Reading an antibody interface with an ArsR-type protein

A lone phenylalanine, set in a helix, stands out in a largely polar site on the target, an HTH ArsR-type domain-containing protein from Companilactobacillus. The binder is an antibody Fv. All structures and binding changes here are computed, and none has been checked by experiment.

Target sequence: MTIEQTVKVHRALGDITRFKIVLHLQNGRSLCPSDLSHELNEIPASTLSHHLKVLIDCGLLIREKSGTYIDYSLNFKIAEKFLTKIEIGD

Starting Fv: VH: QVQLVQSGAEVRKPGASTKVSCKASGYTFTYYPIHWVRQAPGQGLEWMGIITPFKAVTTYAQKLQGRVTMTRDTSTSTVYMELSSLRSEDTAVYYCARYEYDYDTGYWKLDYWGQGTLVTVSS VL: QSVLTQPSSVSGTPGQRVTISCSGSSSNIRRYTVNWYQQLPGTAPKLLIYGDDYRPSGVPDRFSGSKSGTSASLAISGLQSEDEADYYCAARDRSLNATVFGGGTKLTVL

The predicted pose of the binder on its target:
Amino acid sequence: MTIEQTVKVHRALGDITRFKIVLHLQNGRSLCPSDLSHELNEIPASTLSHHLKVLIDCGLLIREKSGTYIDYSLNFKIAEKFLTKIEIGD
Amino acid sequence: QVQLVQSGAEVRKPGASTKVSCKASGYTFTYYPIHWVRQAPGQGLEWMGIITPFKAVTTYAQKLQGRVTMTRDTSTSTVYMELSSLRSEDTAVYYCARYEYDYDTGYWKLDYWGQGTLVTVSS
Amino acid sequence: QSVLTQPSSVSGTPGQRVTISCSGSSSNIRRYTVNWYQQLPGTAPKLLIYGDDYRPSGVPDRFSGSKSGTSASLAISGLQSEDEADYYCAARDRSLNATVFGGGTKLTVL
């Protein structure tokens, strides 16, 4: 990874909403935007779209298209470098 | 070179358990999910479940929920599938397969399969 | 019973074009991409088509996939004797939260 990409990943993870998106995908699920909006207490579509773009641009997410459908998954190559030892407690 | 090498054939009695191993080599084990698929003699392919080795997260086929457990050991790059309360209809060849994302096409694929493990359940 | 429906058998002669259908629903084939697997007798399945119509490296271009609505099709042109095998379609299913397979189609080369 380049220094530039590494900084982008850290910046992307520095947002609570984006970190929650990543946590919802770390189980290997593929989720569409409506599923993610539901998991995030029905946040606005434009807000979610912005967060997904940031996560795609830094490489933490990958996507799969089928016609008009788009599903997002965690990129485990990138995620392993940043999330392996992280535990989320109360 | 990517390889998935499975444990050898087993014969079990009804009510017992079986645990099949699948050792991965030639790639970074934690980057790719592993699917398990079985095939009864003369029958088609049946999906059993998926394990994501990164956090050992699993999803199982509904009909097998409660009888199947998938685990992994990152130190040996090995996944395991354990099936309990065996019945004669569990007689099958059991396959592991690697789930890979192709960055050029943007699609997921099961591109590498283990050789299969025959588990025979007979009284 | 398989979630995806395939004919139990198809046949052809060398050089012909054959097709194998795969019928599903809005929770699988319409929603997600279709993969196809070839299984020679006594061997593990081999990926033949993924993402509806992509061939992995090493698969001849006489194999092709297509999808329309809730149905998918595998076409094999220039049929050869070594194509005699079982063929399976597969897709994710949203309602089952699972991967589902067709029941398989035995291709006989006459």
């Amino acid at each position: 990874m380049t220094i530039e990409q590494t900084v982008k990943v850290h910046r992307a993870l520095g947002d609570i909403t984006r970190f929650k998106i990543v946590l919802h995908l770390q189980n290997g699920r593929s989720l569409c935007p409506s599923d993610l909006s539901h998991e995030l207490n029905e946040i606005p579509a434009s807000t979610l779209s912005h967060h997904l773009k940031v996560l795609i641009d830094c490489g933490l997410l990958i996507r799969e298209k089928s016609g008009t459908y788009i599903d997002y998954s965690l990129n485990f190559k990138i995620a392993e470098k940043f999330l392996t030892k992280i535990e989320i407690g109360d | 070179q990517v390889q998935l090498v499975q444990s050898g054939a087993e014969v079990r009695k009804p009510g017992a358990s079986t645990k099949v191993s699948c050792k991965a080599s030639g790639y970074t084990f934690t980057y790719y999910p592993i699917h398990w698929v079985r095939q009864a003699p003369g029958q088609g392919l049946e999906w059993m479940g998926i394990i994501t080795p990164f956090k050992a997260v699993t999803t199982y086929a509904q009909k097998l929920q409660g009888r199947v457990t998938m685990t992994r050991d990152t130190s040996t790059s090995t996944v395991y599938m354990e099936l309990s309360s065996l019945r004669s209809e569990d007689t099958a060849v059991y396959y592991c397969a690697r789930y890979e994302y192709d960055y050029d096409t943007g699609y997921w694929k099961l591109d590498y399969w283990g050789q299969g493990t025959l588990v025979t359940v007979s009284s | 019973q398989s979630v995806l429906t395939q004919p139990s058998s198809v046949s052809g002669t060398p050089g012909q074009r054959v097709t194998i259908s795969c019928s599903g629903s809005s929770s699988n084939i319409r929603r997600y991409t279709v993969n196809w697997y070839q299984q020679l007798p006594g061997t593990a399945p081999k990926l033949l088509i993924y993402g509806d119509d992509y061939r992995p490296s090493g698969v001849p271009d006489r194999f092709s996939g297509s999808k329309s609505g809730t149905s998918a099709s595998l076409a094999i042109s220039g049929l050869q004797s070594e194509d005699e095998a079982d063929y399976y379609c597969a897709a994710r299913d949203r309602s089952l939260n699972a991967t589902v397979f067709g029941g398989g189609t035995k291709l006989t080369v006459l």

Binder residues are marked VH or VL and numbered sequentially along each chain; unmarked residues belong to the target. Each mutant is made from, and compared with, the template, meaning the best design so far.

Problem: What does VH Tyr31→Glu do in CDR-H1?

Solution: It is predicted to be very harmful. The tyrosine packs against Lys77 and Glu80. Glutamate keeps the Lys77 contact and forms a salt bridge with Lys81, but sits close to Glu80. Repulsion and the missing ring probably outweigh the new bridge.

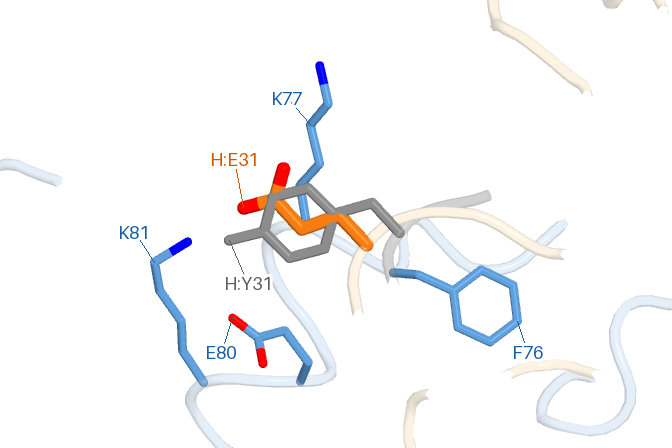
VH Tyr31→Glu beside Phe76, Lys77, Glu80 and Lys81, with the old side chain gray, the new one orange and target residues blue. Dashes in these pictures mark polar contacts in a single prediction; some don't hold up in repeat predictions, and the text doesn't count them.

Problem: How does VH Tyr107→His fare in CDR-H3?

Solution: It is predicted to be helpful and becomes the template. Tyrosine lies against Glu64 and hydrogen-bonds to the Lys65 backbone. Histidine keeps the packing and bonds to Glu64 instead, so a compact ring with a hydrogen-bond donor seems to suit this acid. VH Trp108 also gains packing on Glu64.

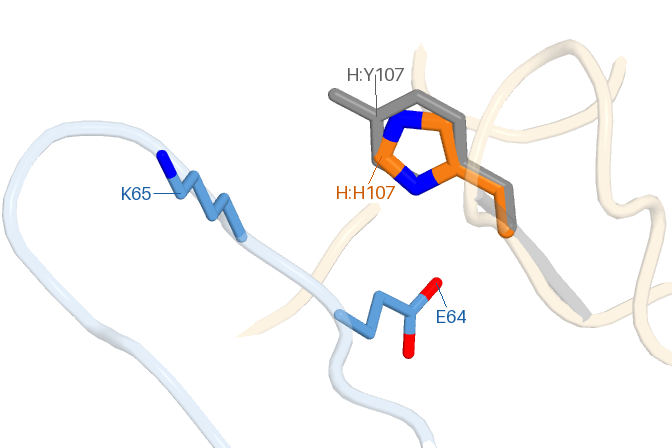
VH Tyr107→His with Glu64 and Lys65.

Problem: What follows from VH Tyr32→Val in CDR-H1?

Solution: The change is predicted to be harmless but no improvement, so the template stays. Tyrosine only grazes Lys77, and valine has no lasting contact. Nearby losses, including VH Pro33 against Phe76, make little net difference.

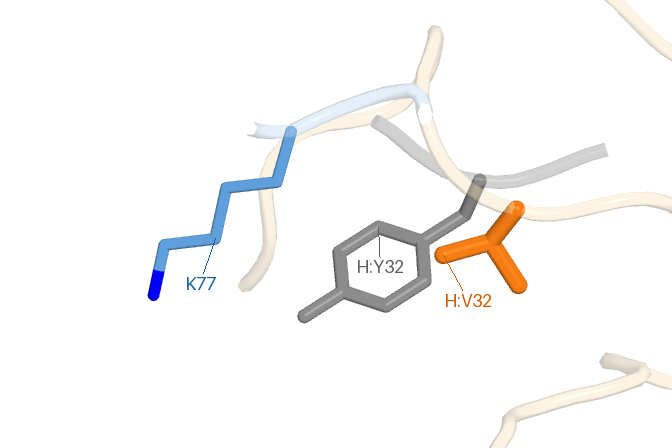
VH Tyr32→Val near Lys77.

Problem: What about VH Tyr101→Asp/VL Arg94→Glu, in CDR-H3 and CDR-L3?

Solution: The pair is predicted to be very harmful, and no reliable bound arrangement emerges. In the template, the tyrosine packs on Ile62 and Arg63 and bonds to the Arg63 backbone, while the arginine pairs with Asp35. Losing the ring or facing Asp35 with another acid could each be responsible.

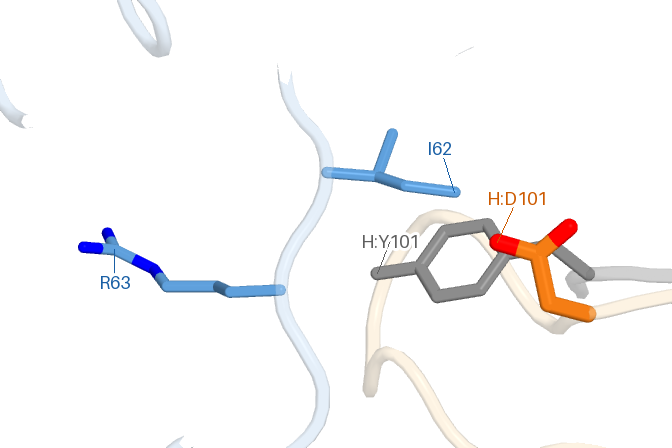
VH Tyr101→Asp near Ile62 and Arg63, with the mutant laid onto the template's pose.

Problem: How does VL Arg30→Gly affect CDR-L1?

Solution: Removing this side chain is predicted to be harmless, without gain. Arginine and glycine alike only brush Tyr69, so there is apparently little to lose.

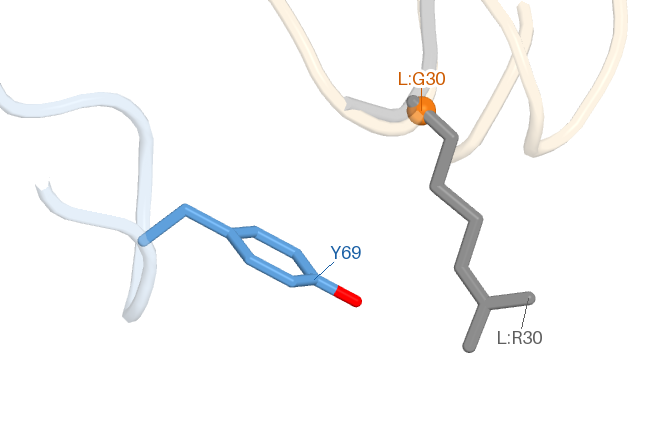
VL Arg30→Gly near Tyr69.

Problem: What happens with VH Tyr32→Phe in CDR-H1?

Solution: This too is predicted to be harmless, and the template is unchanged. The faint Lys77 contact disappears, as does VH Tyr31's packing on Glu80. Together with the valine result, this suggests that neither hydroxyl nor ring is needed here.

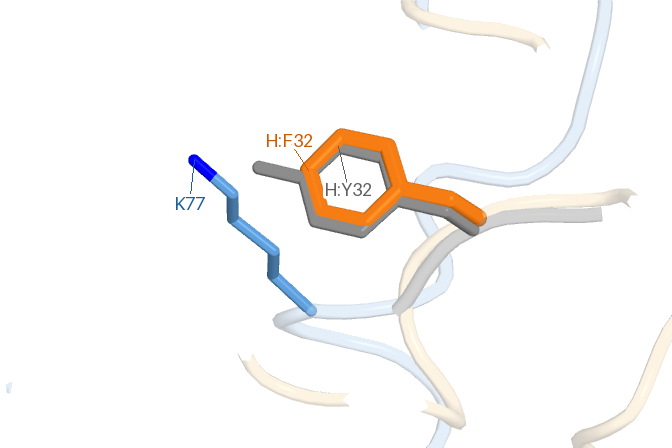
VH Tyr32→Phe near Lys77.

Problem: What comes of VH Gly106→Gln/VL Tyr32→His, in CDR-H3 and CDR-L1?

Solution: The combination is predicted to be helpful, and both mutations enter the template. Glutamine, like glycine, only skims Arg63 and Glu64. Histidine turns the tyrosine's marginal contact with Asp71 into a hydrogen bond, while VL Arg31 loses its salt bridge there. VH Ile50 and VH Thr52 gain contacts along Gln26 to Gly28. Neither mutation can be credited alone.

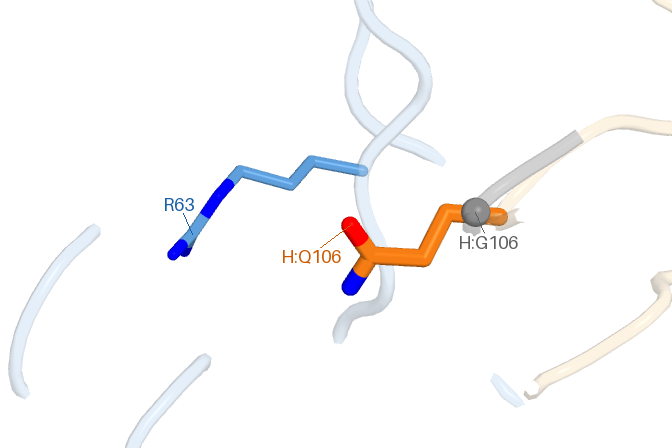
VH Gly106→Gln near Arg63.

Problem: What is the effect of VL His32→Asn in CDR-L1?

Solution: It is predicted to be harmless, with no advantage, so histidine stays. Asparagine hardly reaches Ser66 or Asp71, and the hydrogen bond goes. That bond therefore seems dispensable, although a new one from VH Tyr31 to Lys81 may compensate.

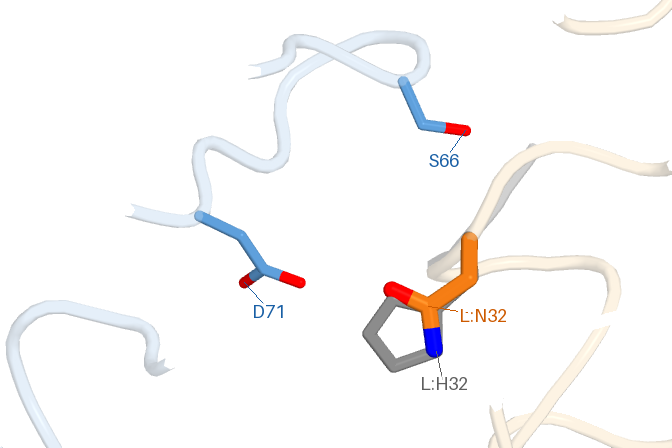
VL His32→Asn with Ser66 and Asp71.

Problem: How does CDR-H2 take VH Phe54→Leu?

Solution: The mutation is predicted to be harmful. Phenylalanine rests against Leu74, Phe76, Ala79, Glu80 and Leu83, a mostly nonpolar patch. Leucine holds only Phe76. It is hydrophobic too, but probably too small to cover what the flat ring covers.

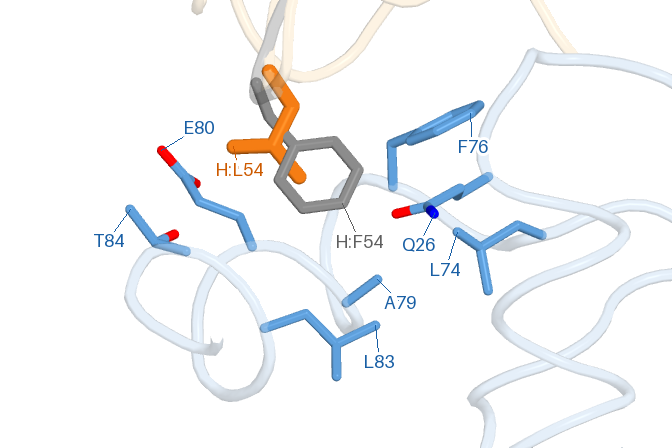
VH Phe54→Leu among Gln26, Leu74, Phe76, Ala79, Glu80, Leu83 and Thr84.

Problem: What does VL Arg30→Leu bring to CDR-L1?

Solution: It is predicted to be harmless and is not adopted. Both side chains stay at the fringe of Ser66 and Tyr69. As with glycine, the positive charge appears unnecessary.

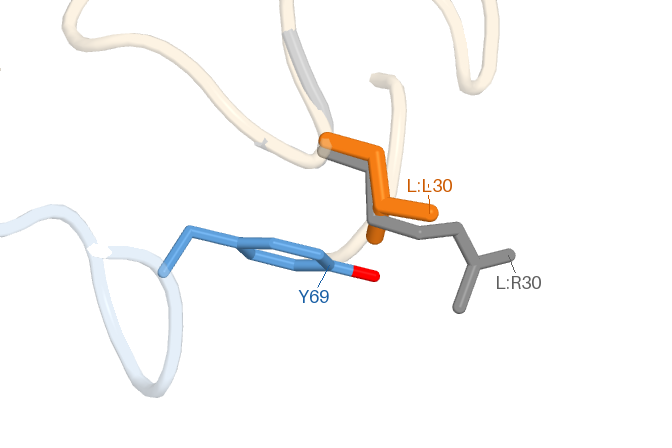
VL Arg30→Leu near Tyr69.

Problem: What results from VH His107→Pro in CDR-H3?

Solution: Proline is predicted to be harmful. It packs on Ile62 and Glu64 but cannot donate histidine's hydrogen bond. VH Tyr101 also loses its bond to the Arg63 backbone, and VH Trp108 leaves Ile62, suggesting that the constrained backbone disturbs the loop.

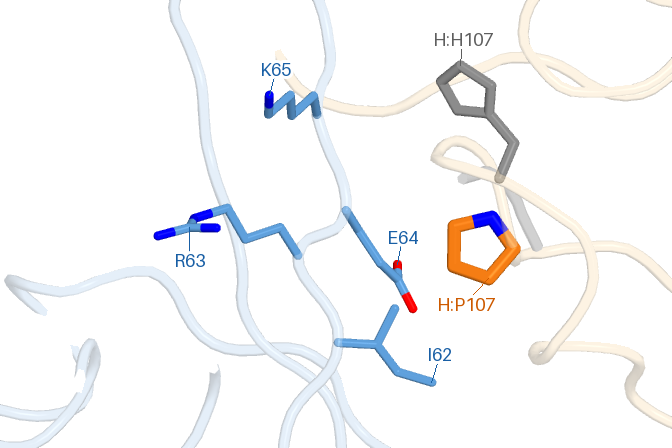
VH His107→Pro with Ile62, Arg63, Glu64 and Lys65.

Problem: How does VH Tyr99→Ile/VL His32→Asn fare, in CDR-H3 and CDR-L1?

Solution: Together they are predicted to be very harmful. Asparagine again gives up the Asp71 bond, but that was tolerated alone, which points to the isoleucine or the combination. The tyrosine only grazes Gly28 and isoleucine makes no stable contact, so direct contacts explain little. The ring may support neighbouring residues, since VH Trp108 loses Phe76 and VH Phe54 loses Leu74.

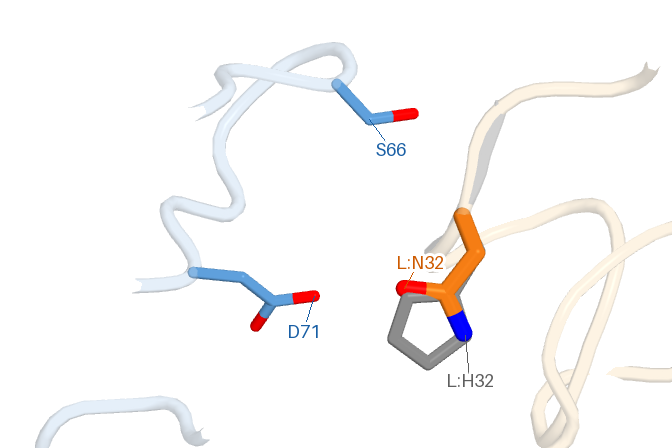
VL His32→Asn with Ser66 and Asp71.

Problem: What does VH Thr59→Leu do in CDR-H2?

Solution: It is predicted to be helpful and joins the template. Threonine hydrogen-bonds to Asn27, whereas leucine packs against it. An exposed hydrogen bond competes with water, so covering this loop residue with a larger side chain may be worth more.

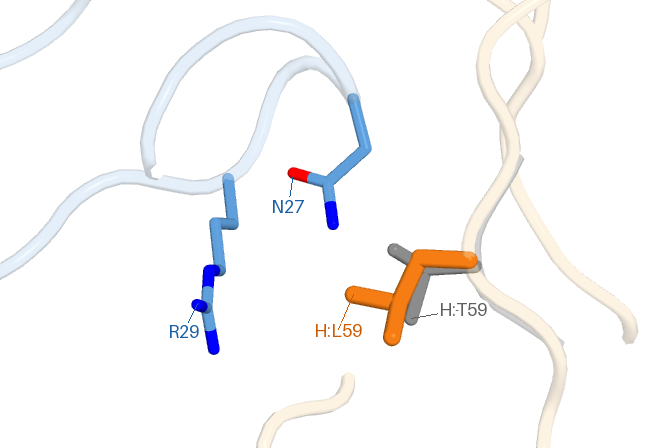
VH Thr59→Leu with Asn27 and Arg29.

Problem: What happens with VH Thr30→Asp in CDR-H1?

Solution: The outcome is predicted to be harmful. Both residues pack on Glu80, but aspartate brings a like charge close to it, and VH Lys55 loses its bond to the Leu83 backbone. Repulsion is the likely cause, as with glutamate at VH 31.

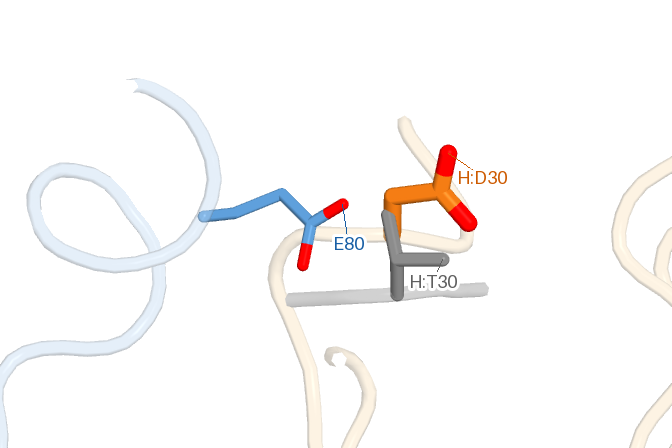
VH Thr30→Asp beside Glu80.

Problem: What follows from VH Tyr101→Arg/VH Tyr103→Phe, both in CDR-H3?

Solution: This mutant is predicted to be very harmful. Arginine keeps the Ile62 contact and gains a salt bridge with Glu64 and a bond to Ser73, but drops tyrosine's bond to the Arg63 backbone. Phenylalanine lacks the hydroxyl that bonds to Asn75 and loses steady contact. VH His107 also stops packing on Glu64. The new bonds seem a poor exchange, though the two mutations cannot be separated.

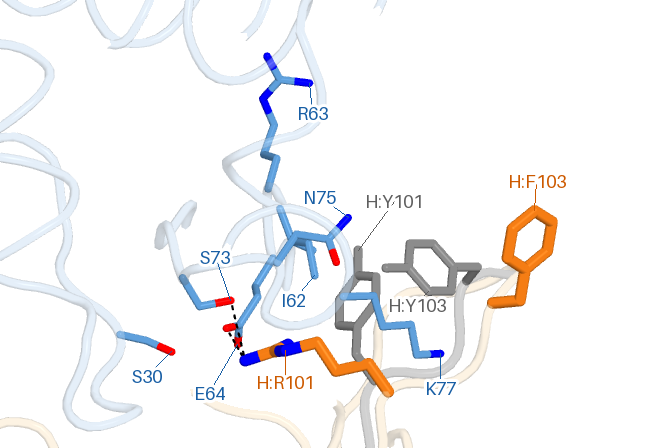
VH Tyr101→Arg/VH Tyr103→Phe with Ser30, Ile62, Arg63, Glu64, Ser73, Asn75 and Lys77.

Problem: What is the effect of VH Phe54→His in CDR-H2?

Solution: Histidine is predicted to be very harmful. It keeps Glu80 and bonds to Thr84, but abandons Leu74, Phe76, Ala79 and Leu83. Taken with leucine, it suggests that this patch needs both breadth and hydrophobicity.

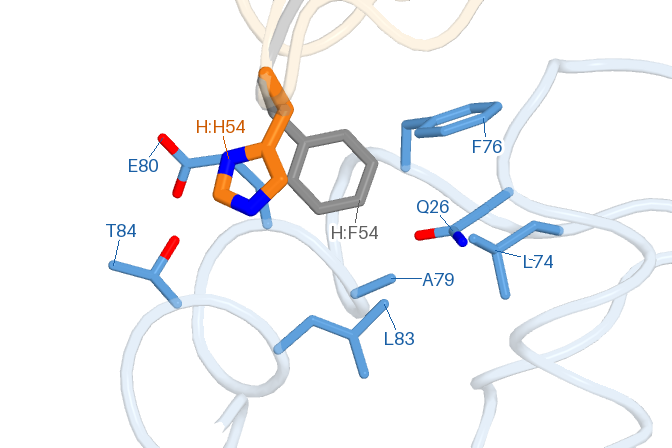
VH Phe54→His among Gln26, Leu74, Phe76, Ala79, Glu80, Leu83 and Thr84.

The best design overall carries VH Thr59→Leu/VH Gly106→Gln/VH Tyr107→His/VL Tyr32→His. It is predicted to bind far better than the starting Fv, with a confidently modelled interface.

Final Fv: VH: QVQLVQSGAEVRKPGASTKVSCKASGYTFTYYPIHWVRQAPGQGLEWMGIITPFKAVTLYAQKLQGRVTMTRDTSTSTVYMELSSLRSEDTAVYYCARYEYDYDTQHWKLDYWGQGTLVTVSS VL: QSVLTQPSSVSGTPGQRVTISCSGSSSNIRRHTVNWYQQLPGTAPKLLIYGDDYRPSGVPDRFSGSKSGTSASLAISGLQSEDEADYYCAARDRSLNATVFGGGTKLTVL

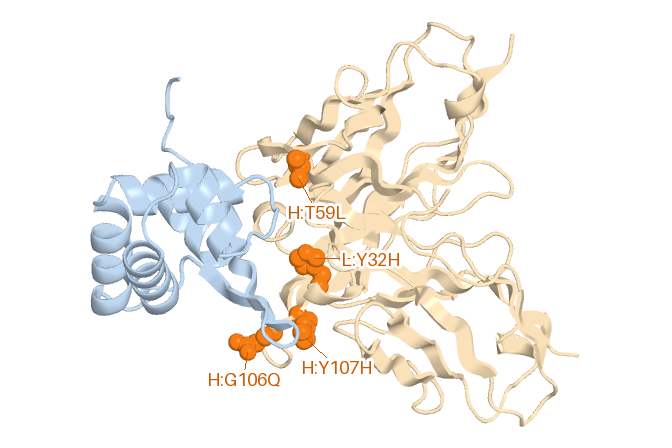
The whole final complex, with the target pale blue, the binder pale orange and side chains that differ from the start as orange spheres.

The predictions favor a large nonpolar ring at VH 54 against the patch around Phe76, which VH Pro33, VH Thr52 and VH Trp108 also touch. They favor a hydrogen-bonding histidine at VH 107 beside Glu64, and leucine at VH 59 against Asn27. VH Gln106 and VL His32 help as a pair, though asparagine can stand in for that histidine.

On the evidence of paired mutations only, the tyrosines at VH 99, 101 and 103 are best kept, as is VL Arg94 opposite Asp35. VH 32 and VL 30 tolerate the replacements tried. The changes to avoid are acids at VH 30 or 31 near Glu80, a smaller or more polar side chain at VH 54, and proline at VH 107.